Designing a minibinder against Spizellomyces superoxide dismutase

The starting binder covers a leucine-rich helix at the N-terminus of the Cu-Zn superoxide dismutase from Spizellomyces, along with the loop that follows it. All structures and outcomes here are computed: each effect on binding is a prediction from a modelled interface, and none is measured.

Target sequence: MLKALLFSLLLTLASSTPCRRTNTPTPQKATSYLQPDPSASTKINGTVDITQTKTGLHLKLYIQGLSPGEHGFHVHAFGSIFPNCTAAGDHFNPDNTTHGAPTDSVRHAGDLGNIVANEFGVVDTEIVDSVIALDGRYNIIGRSFVVHANRDDLGRGNAPTSKTNGNSGARVACGVIGIAKS

Starting binder, 91 residues: MTMEDLLKKLTKAVEEKDEKKLKKQFKDIIKYLEKQEKKGKKQYKEIREKLQEVLDAWNKEKLSEEELNEVIAAVKIMIYALREIIYLENQ

Structure prediction before any mutation:
Amino acid sequence: MLKALLFSLLLTLASSTPCRRTNTPTPQKATSYLQPDPSASTKINGTVDITQTKTGLHLKLYIQGLSPGEHGFHVHAFGSIFPNCTAAGDHFNPDNTTHGAPTDSVRHAGDLGNIVANEFGVVDTEIVDSVIALDGRYNIIGRSFVVHANRDDLGRGNAPTSKTNGNSGARVACGVIGIAKS
Amino acid sequence: MTMEDLLKKLTKAVEEKDEKKLKKQFKDIIKYLEKQEKKGKKQYKEIREKLQEVLDAWNKEKLSEEELNEVIAAVKIMIYALREIIYLENQ
């Protein structure tokens, strides 16, 4: 009885969803050019290339100039990165939740976890995320990526900032997210 | 209290796997939807009625841990769907 009613509820919610406004086409690709924060000790740069897929956003990262190891990687609220990455504001958080891992049900929409720089300071990897999008409530177009100096503790640490930014520390690079040619 | 506030509390109840809090949040969401219907948002009637049917059946059953986890999985989908509905209603 309960299981069948839960299924019926979910069907009702799906059929009750209003049509999206489609006056402009949904972008299929986006891109960001990462530039070093003025405070960074090295000239960090890179790209994030984004493709919309059926299962989420596919992010292709190539970043160089990082210290080897894990770095917090997040979408921040604003596409303002001048005069430095602090201008990007806090993590993109339309649901007003606390910081978490990408796999947590409670996370900022912008909480993409850690990226790993190899011994040469290079990140060359792919991320697929099911929360961020190129339209709607979780649209990241016009916002920023920010790379942090330190590892993101995924909200599991005991630092004062664990539940806000994962104790990820200073912002060492950032870039505005723009629509890319399809 | 907004739907977003109610969904935050429901999300916390999901994290805690707290069956009593989950049921309480269902009741609060049902009350919220009833108020919206009285304000003319008739599209919420079917949702409210289905939520009430679920809550009534839930109150008659003693759930195992596995059954509670199935309910929690459905509630996670419900949270996402309700947020989408509210967002699109405001466009």

The binder's third and fourth helices lie against target Leu2, Leu5, Leu6, Leu9, Leu10 and Leu13. At the edges, binder Glu70 and Glu84 form salt bridges with target Lys3 and Arg20. Every replacement is made in the binder, and each round is compared with the parent sequence, the best design so far.

Round 1 makes E46I+R83K. Binder Glu46, in helix 3, rests against target Thr12, while Arg83, in helix 4, has no stable partner. The pair is predicted to be tolerated, with no gain, so the parent sequence stays. Ile46 still meets Thr12 and Lys83 remains free, suggesting that little has changed at the interface.

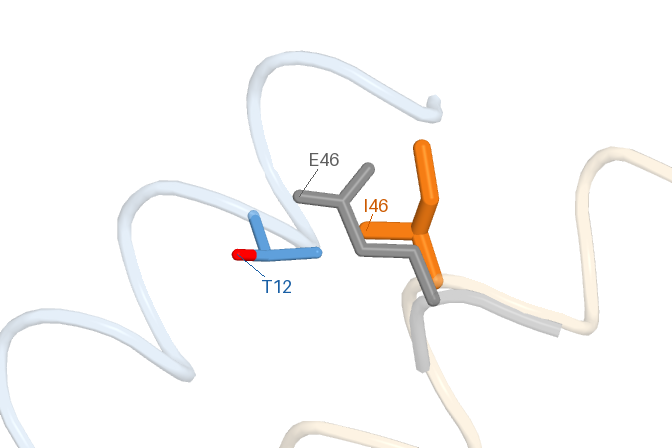
E46I beside target Thr12, with the old side chain gray, the new one orange and target residues blue, as in all the close-ups. In every panel, a dashed line is a polar contact in that particular model; the text follows the consensus of the predictions, so the two can differ.

Round 2 tries K12I in helix 1, where binder Lys12 makes no lasting contact with the target. Predicted binding is about the same, and the replacement is not kept. Ile12 finds no partner either.

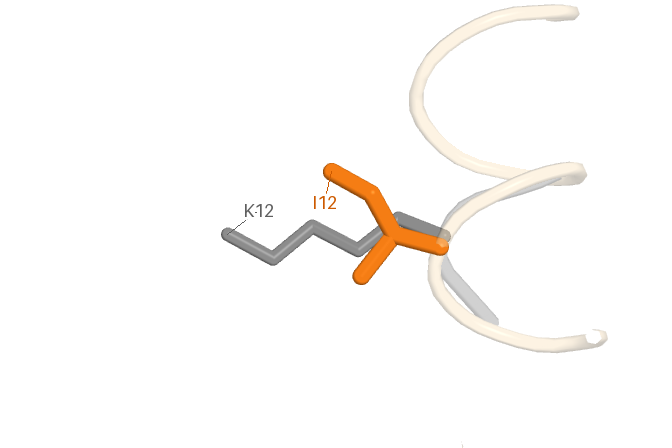
K12I, with no target residue near enough to draw.

Round 3 combines E15Q+I77M. Binder Glu15, in helix 1, has no regular target contact, and Ile77, in helix 4, packs against target Leu10. The combination is expected to make little difference and is set aside. Met77 preserves the hydrophobic contact, while Gln15 makes a backbone hydrogen bond to target Ser105 and touches Val106, apparently to little effect.

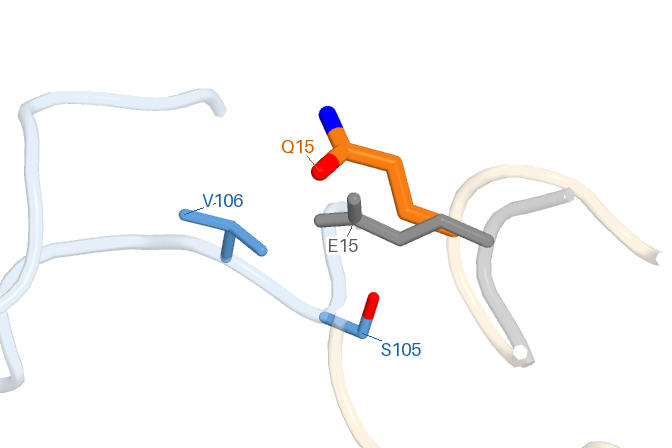
E15Q with target Ser105 and Val106.

In round 4, E15D shortens the same unengaged glutamate. This is predicted to be neutral, leaving the parent sequence in place. Asp15 touches target Val106, binder Lys76 reaches target Ser105, and binder Tyr80 reaches target Val131. Binder Leu88 loses target Arg20, so gains and losses may balance.

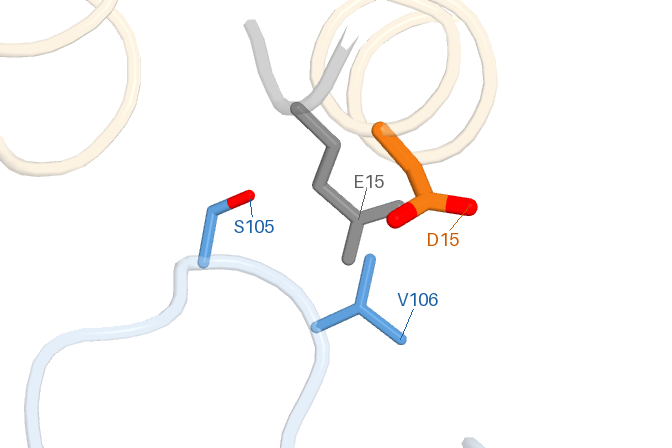
E15D with target Ser105 and Val106.

Round 5 brings E15K+Y80W, at two positions that lack steady target contacts in the parent sequence. Both are predicted to be tolerated together, without benefit, and are dropped. Neither Lys15 nor Trp80 engages the target, which may be why a reversed charge and a larger ring matter so little.

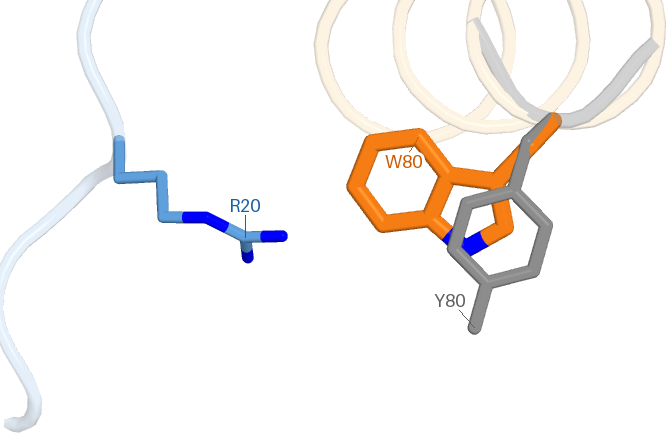
Y80W near target Arg20, with the old binder superimposed on the new pose.

Round 6 gives the free Glu15 a short amide through E15N. No real change in binding is expected, and the starting design remains the parent sequence. Asn15 holds no contact. On this background, position 15 seems indifferent to charge.

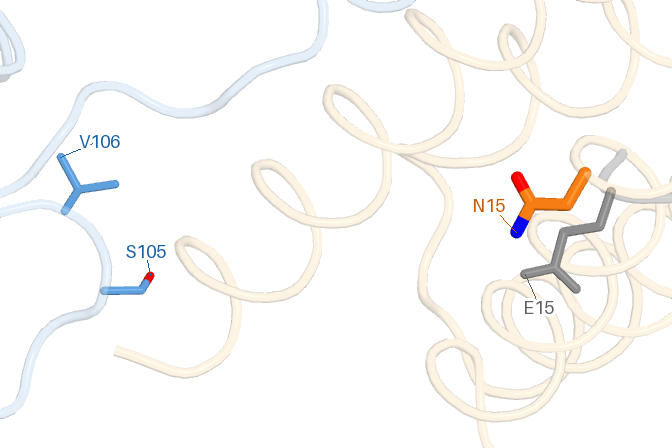
E15N with target Ser105 and Val106.

Round 7 makes T11A+A74V. Binder Thr11, in helix 1, has no settled partner, and Ala74, in helix 4, sits against target Leu6. The pair is predicted to be strongly advantageous and becomes the parent sequence. Val74 touches both Leu6 and Leu10 of the target, and Ala11 makes a backbone hydrogen bond to target Ser105. Binder Val14 now meets Ser105 too, and binder Glu15 lies against target Asp104 despite their like charges. Binder Val54 and Val71 lose target Leu6, and binder Ile85 loses target Leu13. Valine may fill the space between the leucines better, and alanine may let helix 1 approach the Ser105 loop, but their contributions cannot be separated.

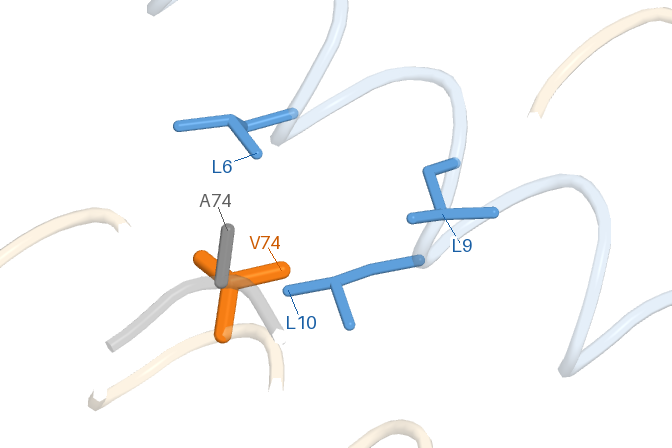
A74V with target Leu6, Leu9 and Leu10.

Round 8 tests E46Q+E70L. Binder Glu46 only grazes target Thr12 and Ser16, whereas Glu70, in helix 4, pairs with target Lys3. The change is expected to hurt badly and is discarded. Gln46 stays marginal, and Leu70 packs against Lys3 and Leu6 but cannot form a salt bridge. The Ala11 bond to Ser105 disappears, as does a salt bridge from binder Glu4 to target Arg137. Losing the charge at 70 is a plausible cause, though Gln46 may contribute.

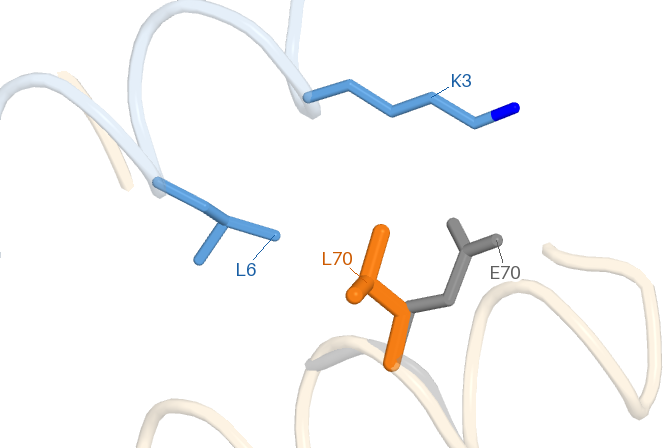
E70L with target Lys3 and Leu6, the old binder overlaid on the new pose.

Round 9 makes V14K, where the binder's valine in helix 1 leans on target Ser105. It is predicted to be severely damaging, and valine stays. The variant cannot be placed reliably on the target, so its contacts are unknown. A long, charged side chain probably fits poorly where a compact, nonpolar one meets the loop.

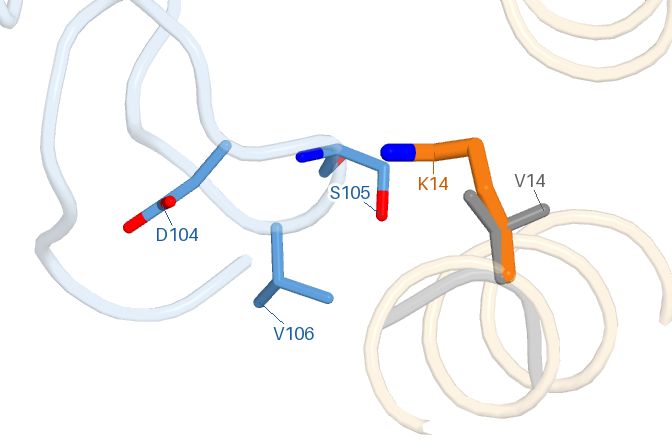
V14K with target Asp104, Ser105 and Val106, the variant overlaid on the earlier design's pose.

Round 10 joins E4Y+E70D. Binder Glu4, in helix 1, bridges to target Arg137 while lying near the like-charged Asp95, and Glu70 bridges to target Lys3. A large loss of binding is predicted, so neither is adopted. Asp70 keeps its salt bridge, but Tyr4 has no stable contact, and binder Glu15 loses its hold on target Asp104 and Ser105. Glu4 may help anchor helix 1, although the shorter acid at 70 could also shift the binder.

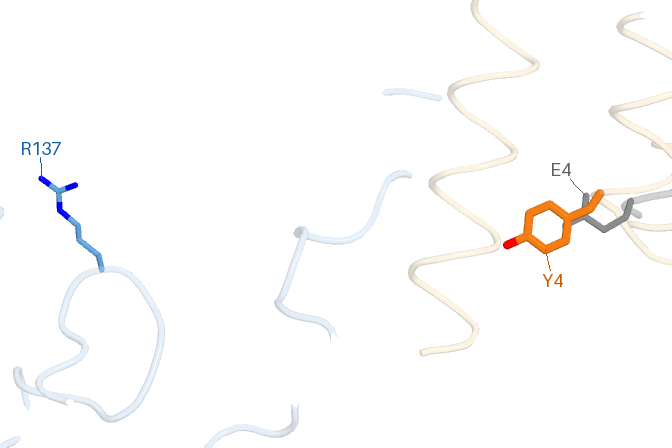
E4Y with target Arg137.

Round 11 introduces K12F+E84M. Binder Lys12 now brushes target Val106, and Glu84, in helix 4, hydrogen-bonds to the backbone of target Arg137. The pair is expected to hurt greatly and is rejected. No trustworthy pose emerges. Methionine cannot reproduce the carboxylate's hydrogen bond, but the bulky Phe12 could also be responsible.

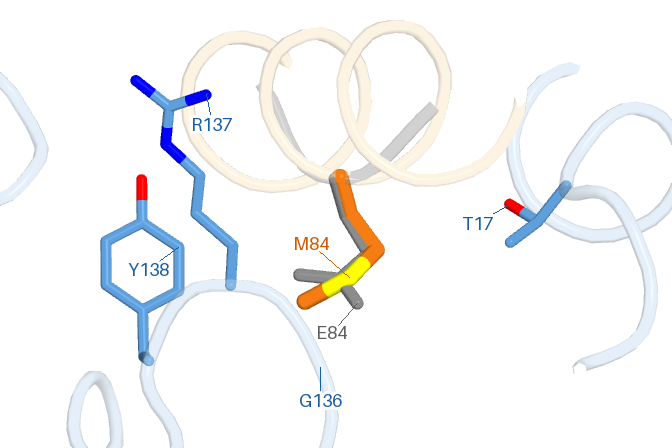
E84M with target Thr17, Gly136, Arg137 and Tyr138, the variant overlaid on the earlier design's pose.

Round 12 returns to K12I, with binder Lys12 at the fringe of target Val106. Here it is predicted to be highly advantageous, and it enters the parent sequence. Ile12 touches Val106 just as lightly, so the contacts do not explain the gain. The contrast with round 2 suggests that its value depends on T11A+A74V, which accompany the approach of helix 1 to the target.

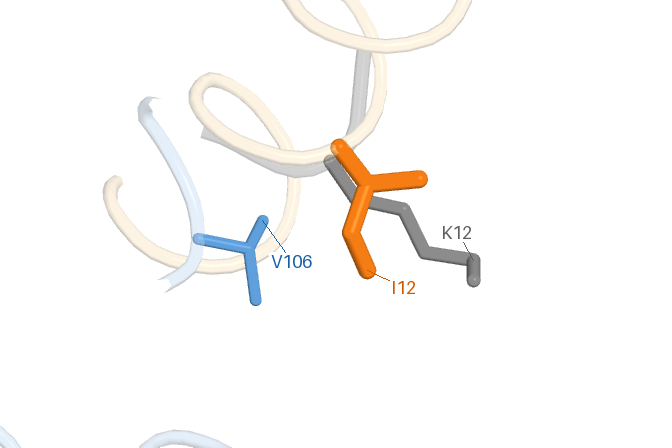
K12I with target Val106.

Round 13 makes A11F. Binder Ala11 nestles against target Ser105 and makes a backbone hydrogen bond to it. The replacement is predicted to be very damaging, so alanine is retained. Phe11 holds no target contact, binder Glu4 loses target Arg137, and binder Lys8 loses its bond to the backbone of target Asn96. A salt bridge from binder Glu84 to target Arg20 appears but does not seem to compensate. The ring probably pushes helix 1 away, consistent with the larger Thr11 also lacking contact.

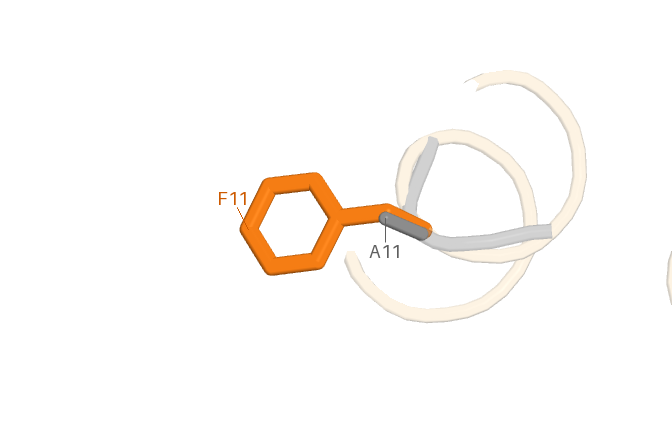
A11F, with the old binder overlaid on the new pose and no target residue within drawing range.

Round 14 tries E84Y+Y87I in helix 4. Both original residues pack against target Gly136 and Arg137, and Glu84 also bonds to the Arg137 backbone. The pair is expected to hurt severely and is not carried forward. The model gives no dependable placement. Exchanging an acid for a ring, and a ring for a branched side chain, may spoil the fit to this loop, but neither can be blamed alone.

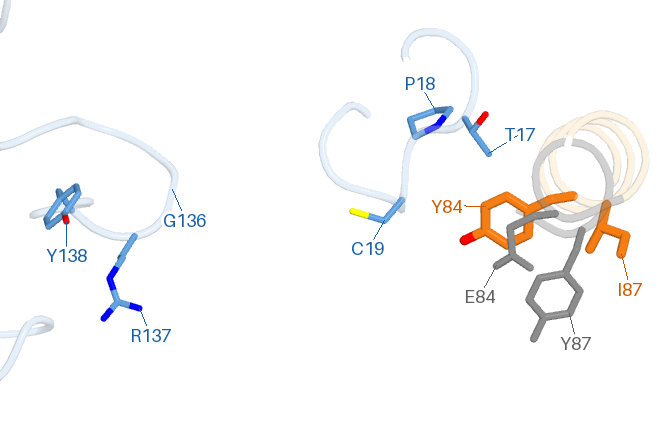
E84Y+Y87I with target Thr17, Pro18, Cys19, Gly136, Arg137 and Tyr138.

Round 15 makes E15D+K76R. Binder Glu15 now lies along target Asp104, Ser105 and Val106, hydrogen-bonding to Ser105, and Lys76, in helix 4, bonds to the backbone of target Thr103. The pair is expected to help, and it becomes the parent sequence. Asp15 keeps the Ser105 bonds and adds one to the Val106 backbone. Arg76 bonds to target Ser130 and the backbones of Pro102 and Asp104, despite the nearby target Arg107. Binder Tyr80 gains a bond to the Ser105 backbone, while Ala11 loses its bond and binder Glu89 leaves target Pro18. The richer hydrogen bonding, which suits arginine's multiple donors, may explain the gain. E15D was tested alone only on the starting design, so the credit remains shared.

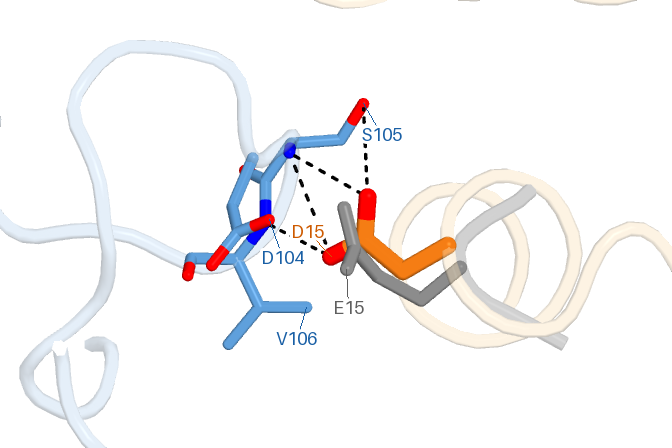
E15D with target Asp104, Ser105 and Val106.

Round 16 tests A57I+E84Q. Binder Ala57, in helix 3, touches target Leu2. Glu84 pairs with target Arg20, packs against Gly136 and Arg137, and bonds to the Arg137 backbone. The change is predicted to be heavily damaging, and the parent sequence stands. The binder's position becomes uncertain. Glutamine keeps glutamate's shape without its charge, so the acid may matter, though Ile57 could instead crowd Leu2.

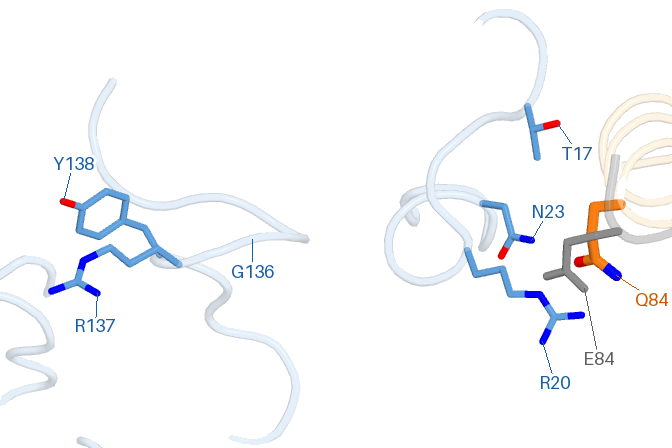
E84Q with target Thr17, Arg20, Asn23, Gly136, Arg137 and Tyr138.

The best design overall comes from round 15 and carries T11A+K12I+E15D+A74V+K76R. Its interface is modelled with confidence, and it is predicted to bind far better than the start.

Final binder: MTMEDLLKKLAIAVDEKDEKKLKKQFKDIIKYLEKQEKKGKKQYKEIREKLQEVLDAWNKEKLSEEELNEVIAVVRIMIYALREIIYLENQ

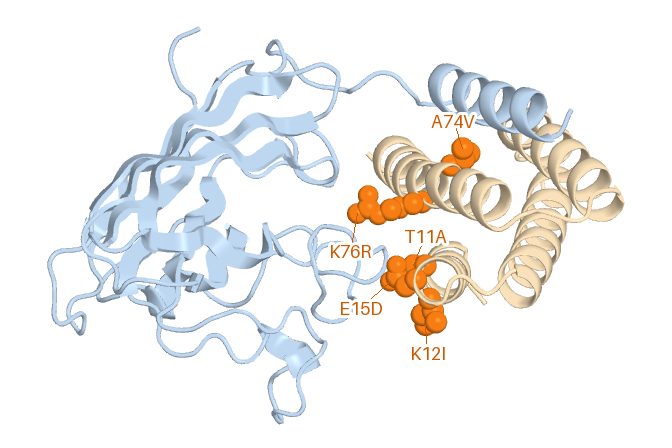
The whole final complex, with the target pale blue, the binder pale orange and side chains that differ from the start as orange spheres.

For this target, the predictions favor a hydrophobic face against the leucine-rich helix, supplied by binder Ile47, Leu51, Val54, Trp58, Val74, Ile77, Met78 and Leu82. Against the target loop around Ser105, they favor a small residue at binder position 11, compact nonpolar residues at 12 and 14, and hydrogen bonding from Asp15, Arg76 and Tyr80. They also favor keeping binder Glu4, Glu70 and Glu84 opposite target Arg137, Lys3 and Arg20, with binder Tyr87 against target Gly136 and Arg137, although these four were only changed in paired replacements. The modelled outcomes argue against bulk at 11, lysine at 14 and removal of those acids, especially Glu84, since every variant lacking it has no reliable pose.